Side-chain variants of a minibinder against a fungal peptidyl-prolyl cis-trans isomerase

The target is a fungal peptidyl-prolyl cis-trans isomerase.

Target sequence: MPPKKTGKAKPQKQNEDSGDVAVKGGKLKAANSIKVRHILCEKHSKIMEALELLKSGQRFDKVAEQYSEDKAKAGGSLGWMTRGSMVGVFQDAAFLLVPSTPDKPIYTNPPVKSNFGYHIIMVEDRK

Starting binder sequence: QYFEEQLSEEQMEKLKAVFRRYGYKAVFIYYDYARKNNLQQEESFNKAMAEYKKYLKAREKKEKKKAKNQ

Modelled complex:
Amino acid sequence: MPPKKTGKAKPQKQNEDSGDVAVKGGKLKAANSIKVRHILCEKHSKIMEALELLKSGQRFDKVAEQYSEDKAKAGGSLGWMTRGSMVGVFQDAAFLLVPSTPDKPIYTNPPVKSNFGYHIIMVEDRK
Amino acid sequence: QYFEEQLSEEQMEKLKAVFRRYGYKAVFIYYDYARKNNLQQEESFNKAMAEYKKYLKAREKKEKKKAKNQ
């Protein structure tokens, strides 16, 4: 029996065309992977304390060292993560973030709730 | 609809056990493996969990060797 259909969509790769036009498109170009940090706390009150420190200007990695219940020693770093590999609610929030640095972080507010607790998420890079 | 919303309570508890032992990034590795193996069937989930446990045990063994060689 021959293949039942041939209408497969070709992978679309126009990365060069959409380079640094993020200024016009609301901030982000397509990416398949993000380099991510998070602060994870089981208790809402604890993640809200961390959030207030971030709002006051403290570094993301330092707040993660003090507050995160995951990867605290690494400043919350999860490294590179590929689309499709993350818990969905975390993934959707993370892929909307403009890349930033730990000293001037752009992060989720309010914190994101998953089955594992509350997350404050930032993205360091996209590719 | 998120994949984690399709898990039974029992499957979610197993995933939380991975989190407690190995941290949140290990949850993502398991999540990706389980998704690719189609958790629509209980047997597929059990196979993904077994493969994932082997991966995590290998990681744990390497960490013990590293600590021993300090």
């Amino acid at each position: 029996m021959p293949p039942k259909k041939t209408g497969k969509a070709k992978p679309q790769k126009q990365n060069e065309d959409s380079g640094d036009v993020a200024v016009k498109g609301g901030k982000l170009k397509a990416a398949n992977s993000i380099k991510v940090r998070h602060i994870l706390c089981e208790k809402h009150s604890k993640i809200m304390e961390a959030l207030e420190l971030l709002k006051s200007g403290q570094r993301f990695d330092k707040v993660a060292e003090q507050y995160s219940e995951d990867k605290a020693k690494a400043g919350g770093s999860l490294g590179w993560m590929t689309r499709g590999s993350m818990v969905g609610v975390f993934q959707d929030a993370a892929f909307l973030l403009v890349p930033s640095t730990p000293d001037k972080p752009i992060y989720t507010n309010p914190p994101v709730k998953s089955n594992f607790g509350y997350h404050i998420i930032m993205v360091e890079d996209r590719k | 609809q998120y994949f984690e919303e399709q898990l039974s309570e029992e499957q979610m508890e197993k995933l939380k056990a991975v989190f407690r032992r190995y941290g949140y990034k290990a949850v993502f590795i398991y999540y990706d493996y389980a998704r690719k193996n189609n958790l629509q069937q209980e047997e597929s989930f059990n196979k993904a969990m077994a493969e994932y446990k082997k991966y995590l045990k290998a990681r744990e063994k390497k960490e013990k060797k590293k600590a021993k060689n300090q």

All structures and outcomes described here are computational predictions, and none has been confirmed by experiment.

The first variant carries Tyr24Phe in the binder's second helix, where the tyrosine lies against target His38, Val87, Phe90, Phe116 and His119 and makes a backbone hydrogen bond to Asp70. With this swap, the target is predicted to be held far more tightly. Phenylalanine keeps all these contacts except Val87, which suggests that the largely aromatic pocket suits the ring but offers little in return for burying a hydroxyl. This variant becomes the parent sequence, on which further swaps are made and judged.

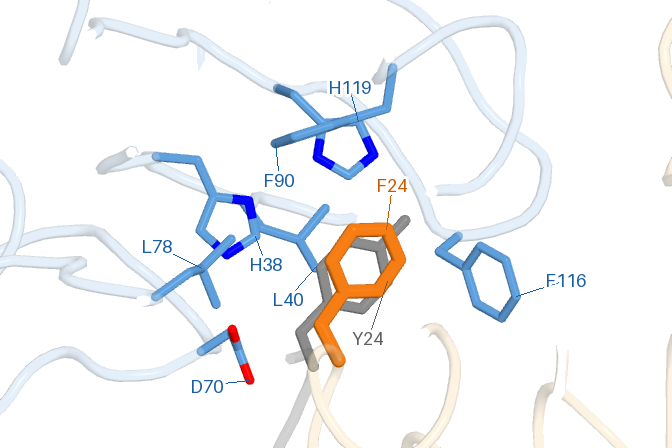
Tyr24Phe is shown with the old side chain in gray, the new one in orange, and target residues including His38, Phe90, Phe116 and His119 in blue. Throughout, dashed lines are the polar contacts of just the one model drawn; the text goes by what most predictions agree on, which may be fewer bonds.

Glu5Asp shortens a binder loop residue that has no stable contact with the target. The variant is expected to bind worse than the parent sequence and is set aside. Aspartate makes no lasting contact either, so the contacts do not explain the loss.

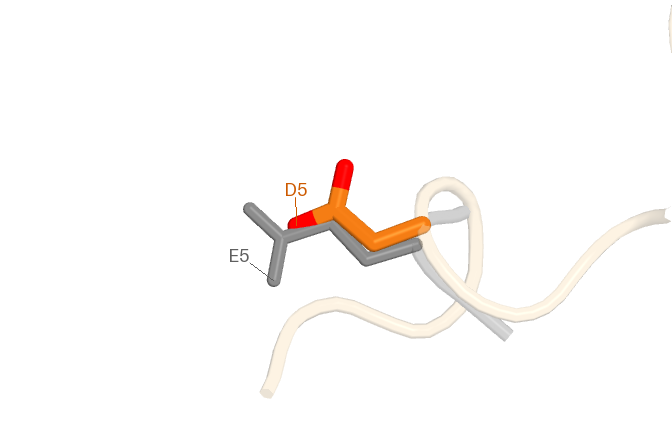
Glu5Asp is shown with no target residue near enough to draw.

Phe19Leu replaces a ring in the binder's first helix that rests on target Leu40 and Phe116. The swap is a predicted setback and is not kept. Leucine reaches the same residues, but binder Lys16 loses touch with target Asn115. The smaller side chain may cover this hydrophobic patch less fully.

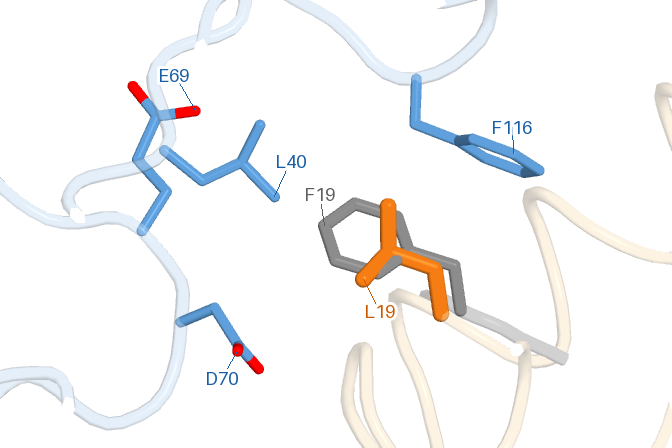
Phe19Leu is shown with target Leu40, Glu69, Asp70 and Phe116.

Phe28Trp/Arg35Ile alters the second helix, where Phe28 meets target Met81, Met86, Val87 and Phe90, and Arg35 hydrogen-bonds to the backbone of target Gly84. Swapping in the pair is predicted to leave a weaker binder, and the parent sequence stands. Tryptophan trades Val87 and Phe90 for Ser85, and isoleucine only grazes Gly84. Binder Lys25 gains contact with target Leu78, while binder Glu4 loses its bond to the target Val89 backbone. The bulkier ring, the missing arginine bond or both could be responsible.

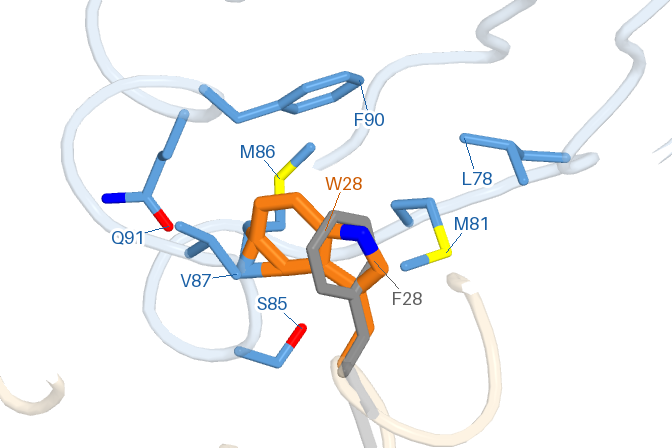
Phe28Trp is shown with target residues including Met81, Ser85, Met86, Val87 and Phe90.

Asp32Asn removes the charge from a second-helix residue that touches target Ser85. In the prediction, this makes the binder looser than the parent sequence, so Asp32 stays. Asparagine still touches Ser85. The charge may matter, although the contacts show no cause.

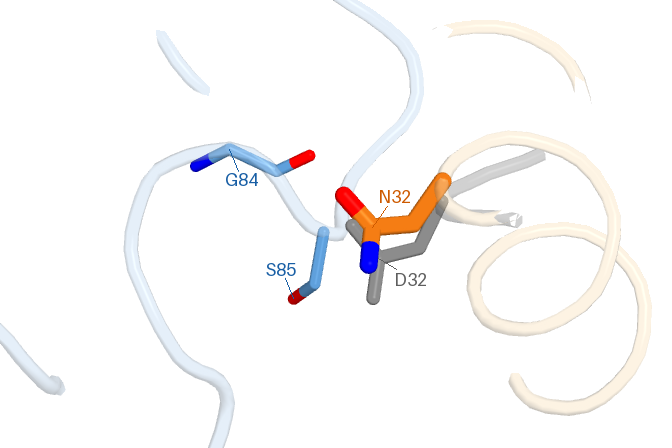
Asp32Asn is shown with target Gly84 and Ser85.

Lys16Phe/Phe28Val changes both helices, replacing a lysine that lies along target Asn115 and Phe116 and the ring that meets target Met81, Met86, Val87 and Phe90. Set against the parent sequence, the variant is modelled as a weaker binder and is dropped. Phe16 keeps the lysine's partners, whereas Val28 gives up Val87 and Phe90 and picks up Ser85. Binder Glu4 again loses its bond to target Val89. Valine is short and a poor helix former, which may contribute, but the two swaps cannot be separated.

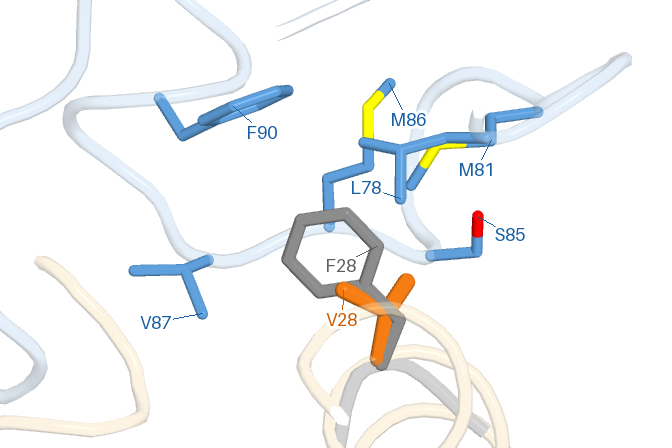
Phe28Val is shown with target residues including Met81, Ser85, Met86, Val87 and Phe90.

Tyr2Glu replaces a binder loop tyrosine that covers target Gly88, Val89 and Asp92 and hydrogen-bonds to Asp92. Should it be adopted, the target is expected to be held far more weakly, so Tyr2 is retained. The glutamate finds no stable partner. Binder Glu4 also leaves target Val87, Gly88 and Val89 to bond with Asn115, and binder Phe28 gains target Ser85. The tyrosine probably anchors this loop, whereas a carboxylate may be repelled by Asp92.

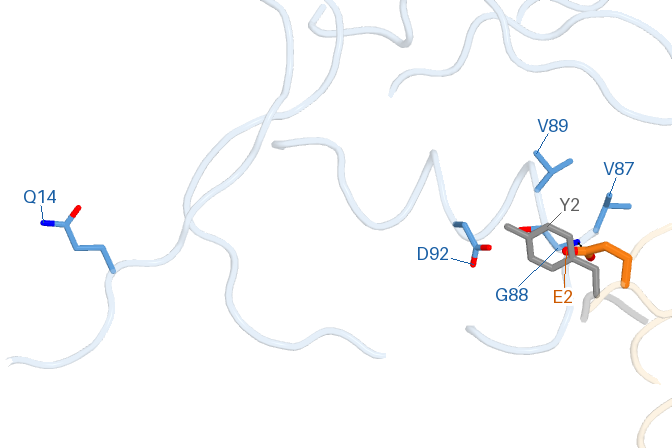
Tyr2Glu is shown with target residues including Gly88, Val89 and Asp92.

Phe28Gln puts a polar side chain in place of the ring facing target Met81, Met86, Val87 and Phe90. The variant is predicted to bind about equally well, and the parent sequence is unchanged. Glutamine stays against both methionines and hydrogen-bonds to the Val87 backbone, which may offset the lost hydrophobic contact.

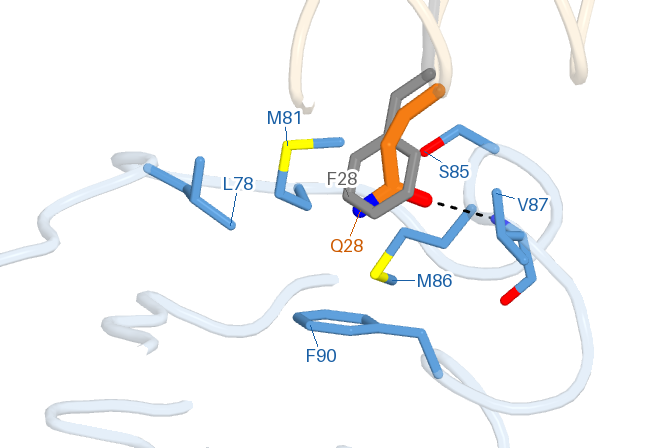
Phe28Gln is shown with target residues including Met81, Met86, Val87 and Phe90.

Phe28Met/Tyr31Ile changes the same ring together with a tyrosine one helical turn away, which touches target Met86 and Val87 and bonds to the Gly88 backbone. The pair is a predicted improvement and enters the parent sequence. Met28 keeps Met81, Met86 and Val87 but not Phe90, Ile31 only brushes Val87, and binder Glu4 loses its bond to target Val89. Flexible methionine may fit this surface more comfortably despite the lost contacts, though this variant alone cannot credit either swap.

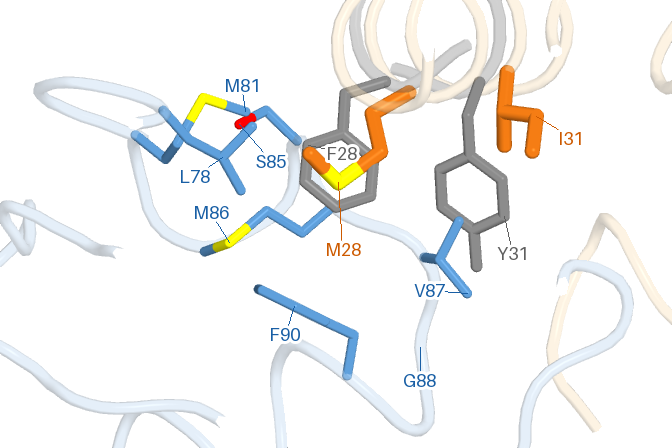
Phe28Met/Tyr31Ile is shown with target residues including Met81, Met86, Val87 and Gly88.

Glu5Asp is next made in the new parent sequence, where the loop glutamate still lacks a steady partner. The swap is expected to leave an equally good binder and is not carried forward. Aspartate now hydrogen-bonds to target Asn115, perhaps gaining little over bonding to water. The contrast with its earlier result suggests that the effect depends on the surrounding sequence.

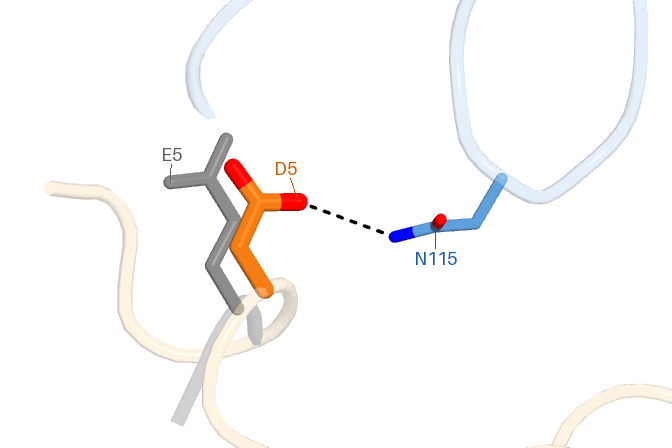
Glu5Asp is shown with target Asn115.

Glu4Tyr replaces the loop glutamate that rests on target Val87 and bonds to the Gly88 backbone. It makes for a looser binder in the prediction and is passed over. Tyrosine touches Val87 and Asn115 but lacks the backbone bond, for which added bulk appears to be a poor substitute.

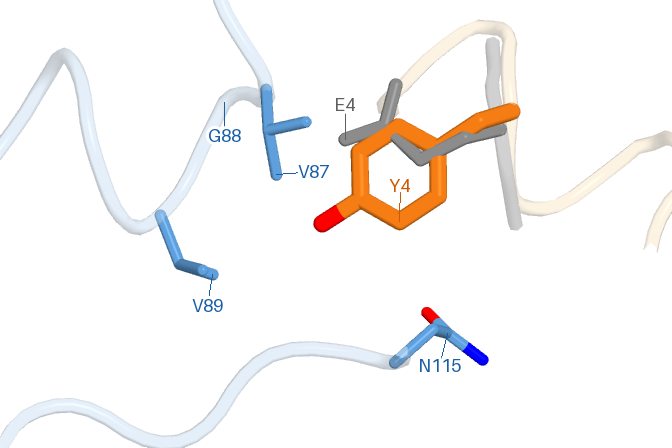
Glu4Tyr is shown with target Val87, Gly88, Val89 and Asn115.

Glu4Ser/Lys25Phe removes that same glutamate along with a second-helix lysine that bonds to the backbone of target Leu78 and lies against Met81. Compared with the parent sequence, the variant is computed to be a far weaker binder, and neither swap is kept. Serine scarcely reaches Val87 and Gly88, while phenylalanine contacts target Lys71, Leu78 and Met81 without the hydrogen bond. Binder Met28 exchanges target Val87 for Leu78, and binder Met12 loses target Phe116. Losing the bonds to the target backbone is a plausible cause, although each swap's share is unknown.

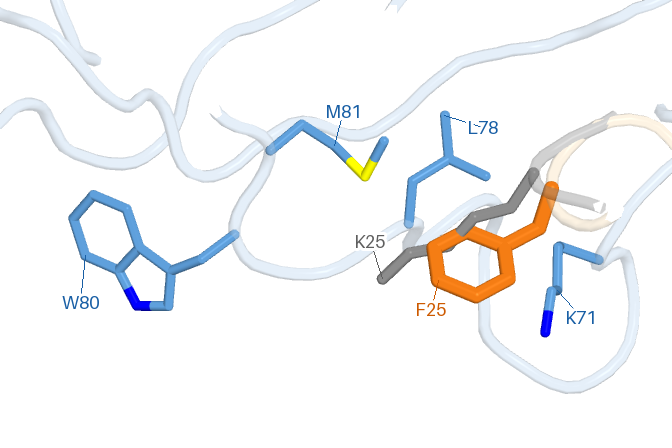
Lys25Phe is shown with target Lys71, Leu78, Trp80 and Met81.

Glu10Ser changes a first-helix residue with no persistent target contact. With serine there, the target is predicted to be held about equally tightly, and Glu10 remains. Serine also stays clear of the target, consistent with a position that contributes little to the interface.

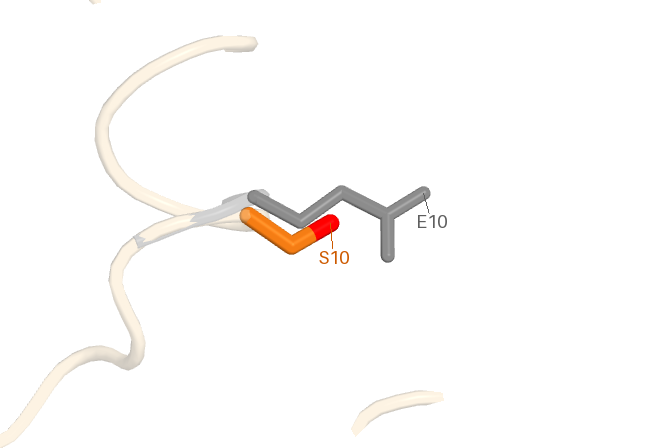
Glu10Ser is shown with no target residue within drawing range.

Tyr30Phe removes the hydroxyl from a second-helix residue that makes no steady contact with the target. The variant is expected to bind better and becomes the parent sequence. Phenylalanine has no target partner either, so the contacts leave the gain unexplained. An effect on the binder's own packing is possible.

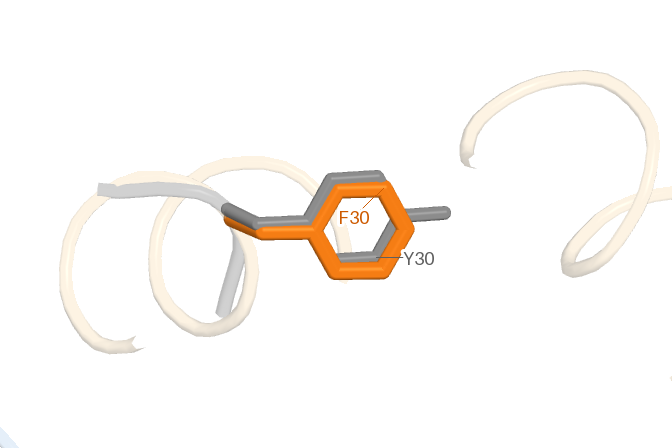
Tyr30Phe is shown with no target residue close enough to appear.

Glu4Val places a small hydrophobic residue where the loop glutamate touches target Val87 and bonds to the Gly88 backbone. The swap is a large predicted setback and is discarded. Valine contacts only target Asn115, and binder Tyr2 no longer packs against target Asp92. As with the other swaps at this position, the result suggests that the glutamate's hydrogen bond helps seat the loop.

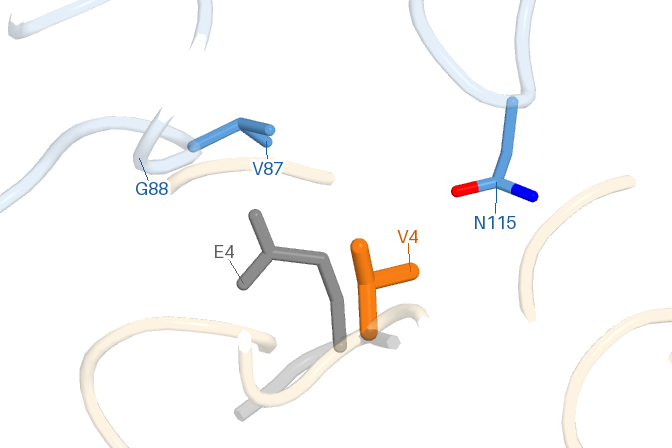
Glu4Val is shown with target Val87, Gly88 and Asn115.

Met28Phe restores the starting residue where methionine lies against target Met81, Met86 and Val87. Swapping the ring back in is predicted to leave a far weaker binder, so Met28 stays. Phenylalanine keeps these partners and adds Phe90, so lost contact is not the explanation. The rigid ring may fit less well. This variant isolates a preference for methionine, at least alongside binder Phe30 and Ile31.

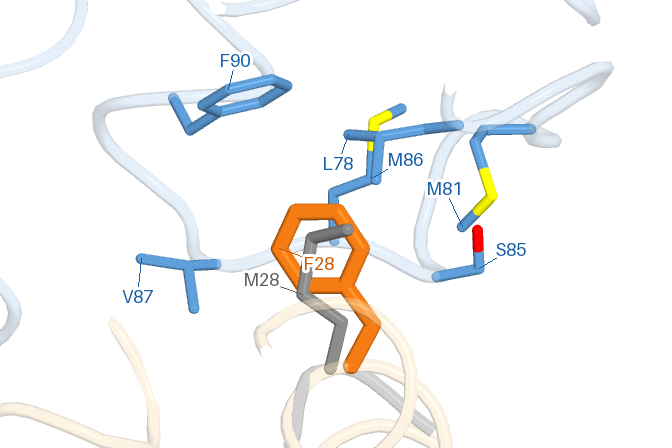
Met28Phe is shown with target residues including Met81, Met86, Val87 and Phe90.

The best design of the series carries Tyr24Phe/Phe28Met/Tyr30Phe/Tyr31Ile. It is predicted to bind far better than the starting sequence, and its interface is modelled with confidence.

Final binder sequence: QYFEEQLSEEQMEKLKAVFRRYGFKAVMIFIDYARKNNLQQEESFNKAMAEYKKYLKAREKKEKKKAKNQ

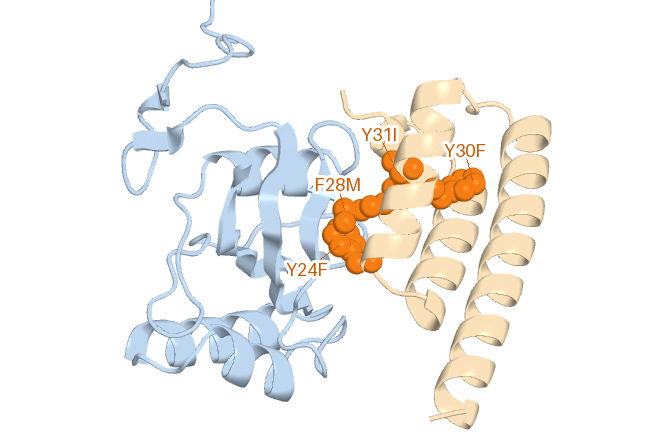
The final complex is shown with the target in pale blue, the binder in pale orange, and the side chains that differ from the start as orange spheres.

The predictions favor a binder with a hydrophobic center. Phenylalanine is preferred to tyrosine at position 24, among target His38, Val87, Phe90, Phe116 and His119, and to leucine at position 19, against target Leu40 and Phe116. Binder Met12, Leu15, Lys16, Val27 and Ile31 also gather around target Phe116 in the final model. At position 28, methionine is favored against target Met81, Met86 and Val87, while tryptophan and valine appear only in paired swaps that fare worse. Phe30 and Asp32 are preferred to tyrosine and asparagine, respectively, for reasons the contacts do not reveal.

Around this center, the predictions favor side chains that make specific hydrogen bonds: binder Tyr2 to target Asp92, and binder Glu4, Lys25 and Arg35 to the target backbone at Gly88, Leu78 and Gly84, respectively. The evidence is firmest for Tyr2 and Glu4, since the other two change only in pairs. The swaps to avoid are those that put an acid at position 2, return a hydroxyl to position 24, or trade these bonding side chains for hydrophobic bulk.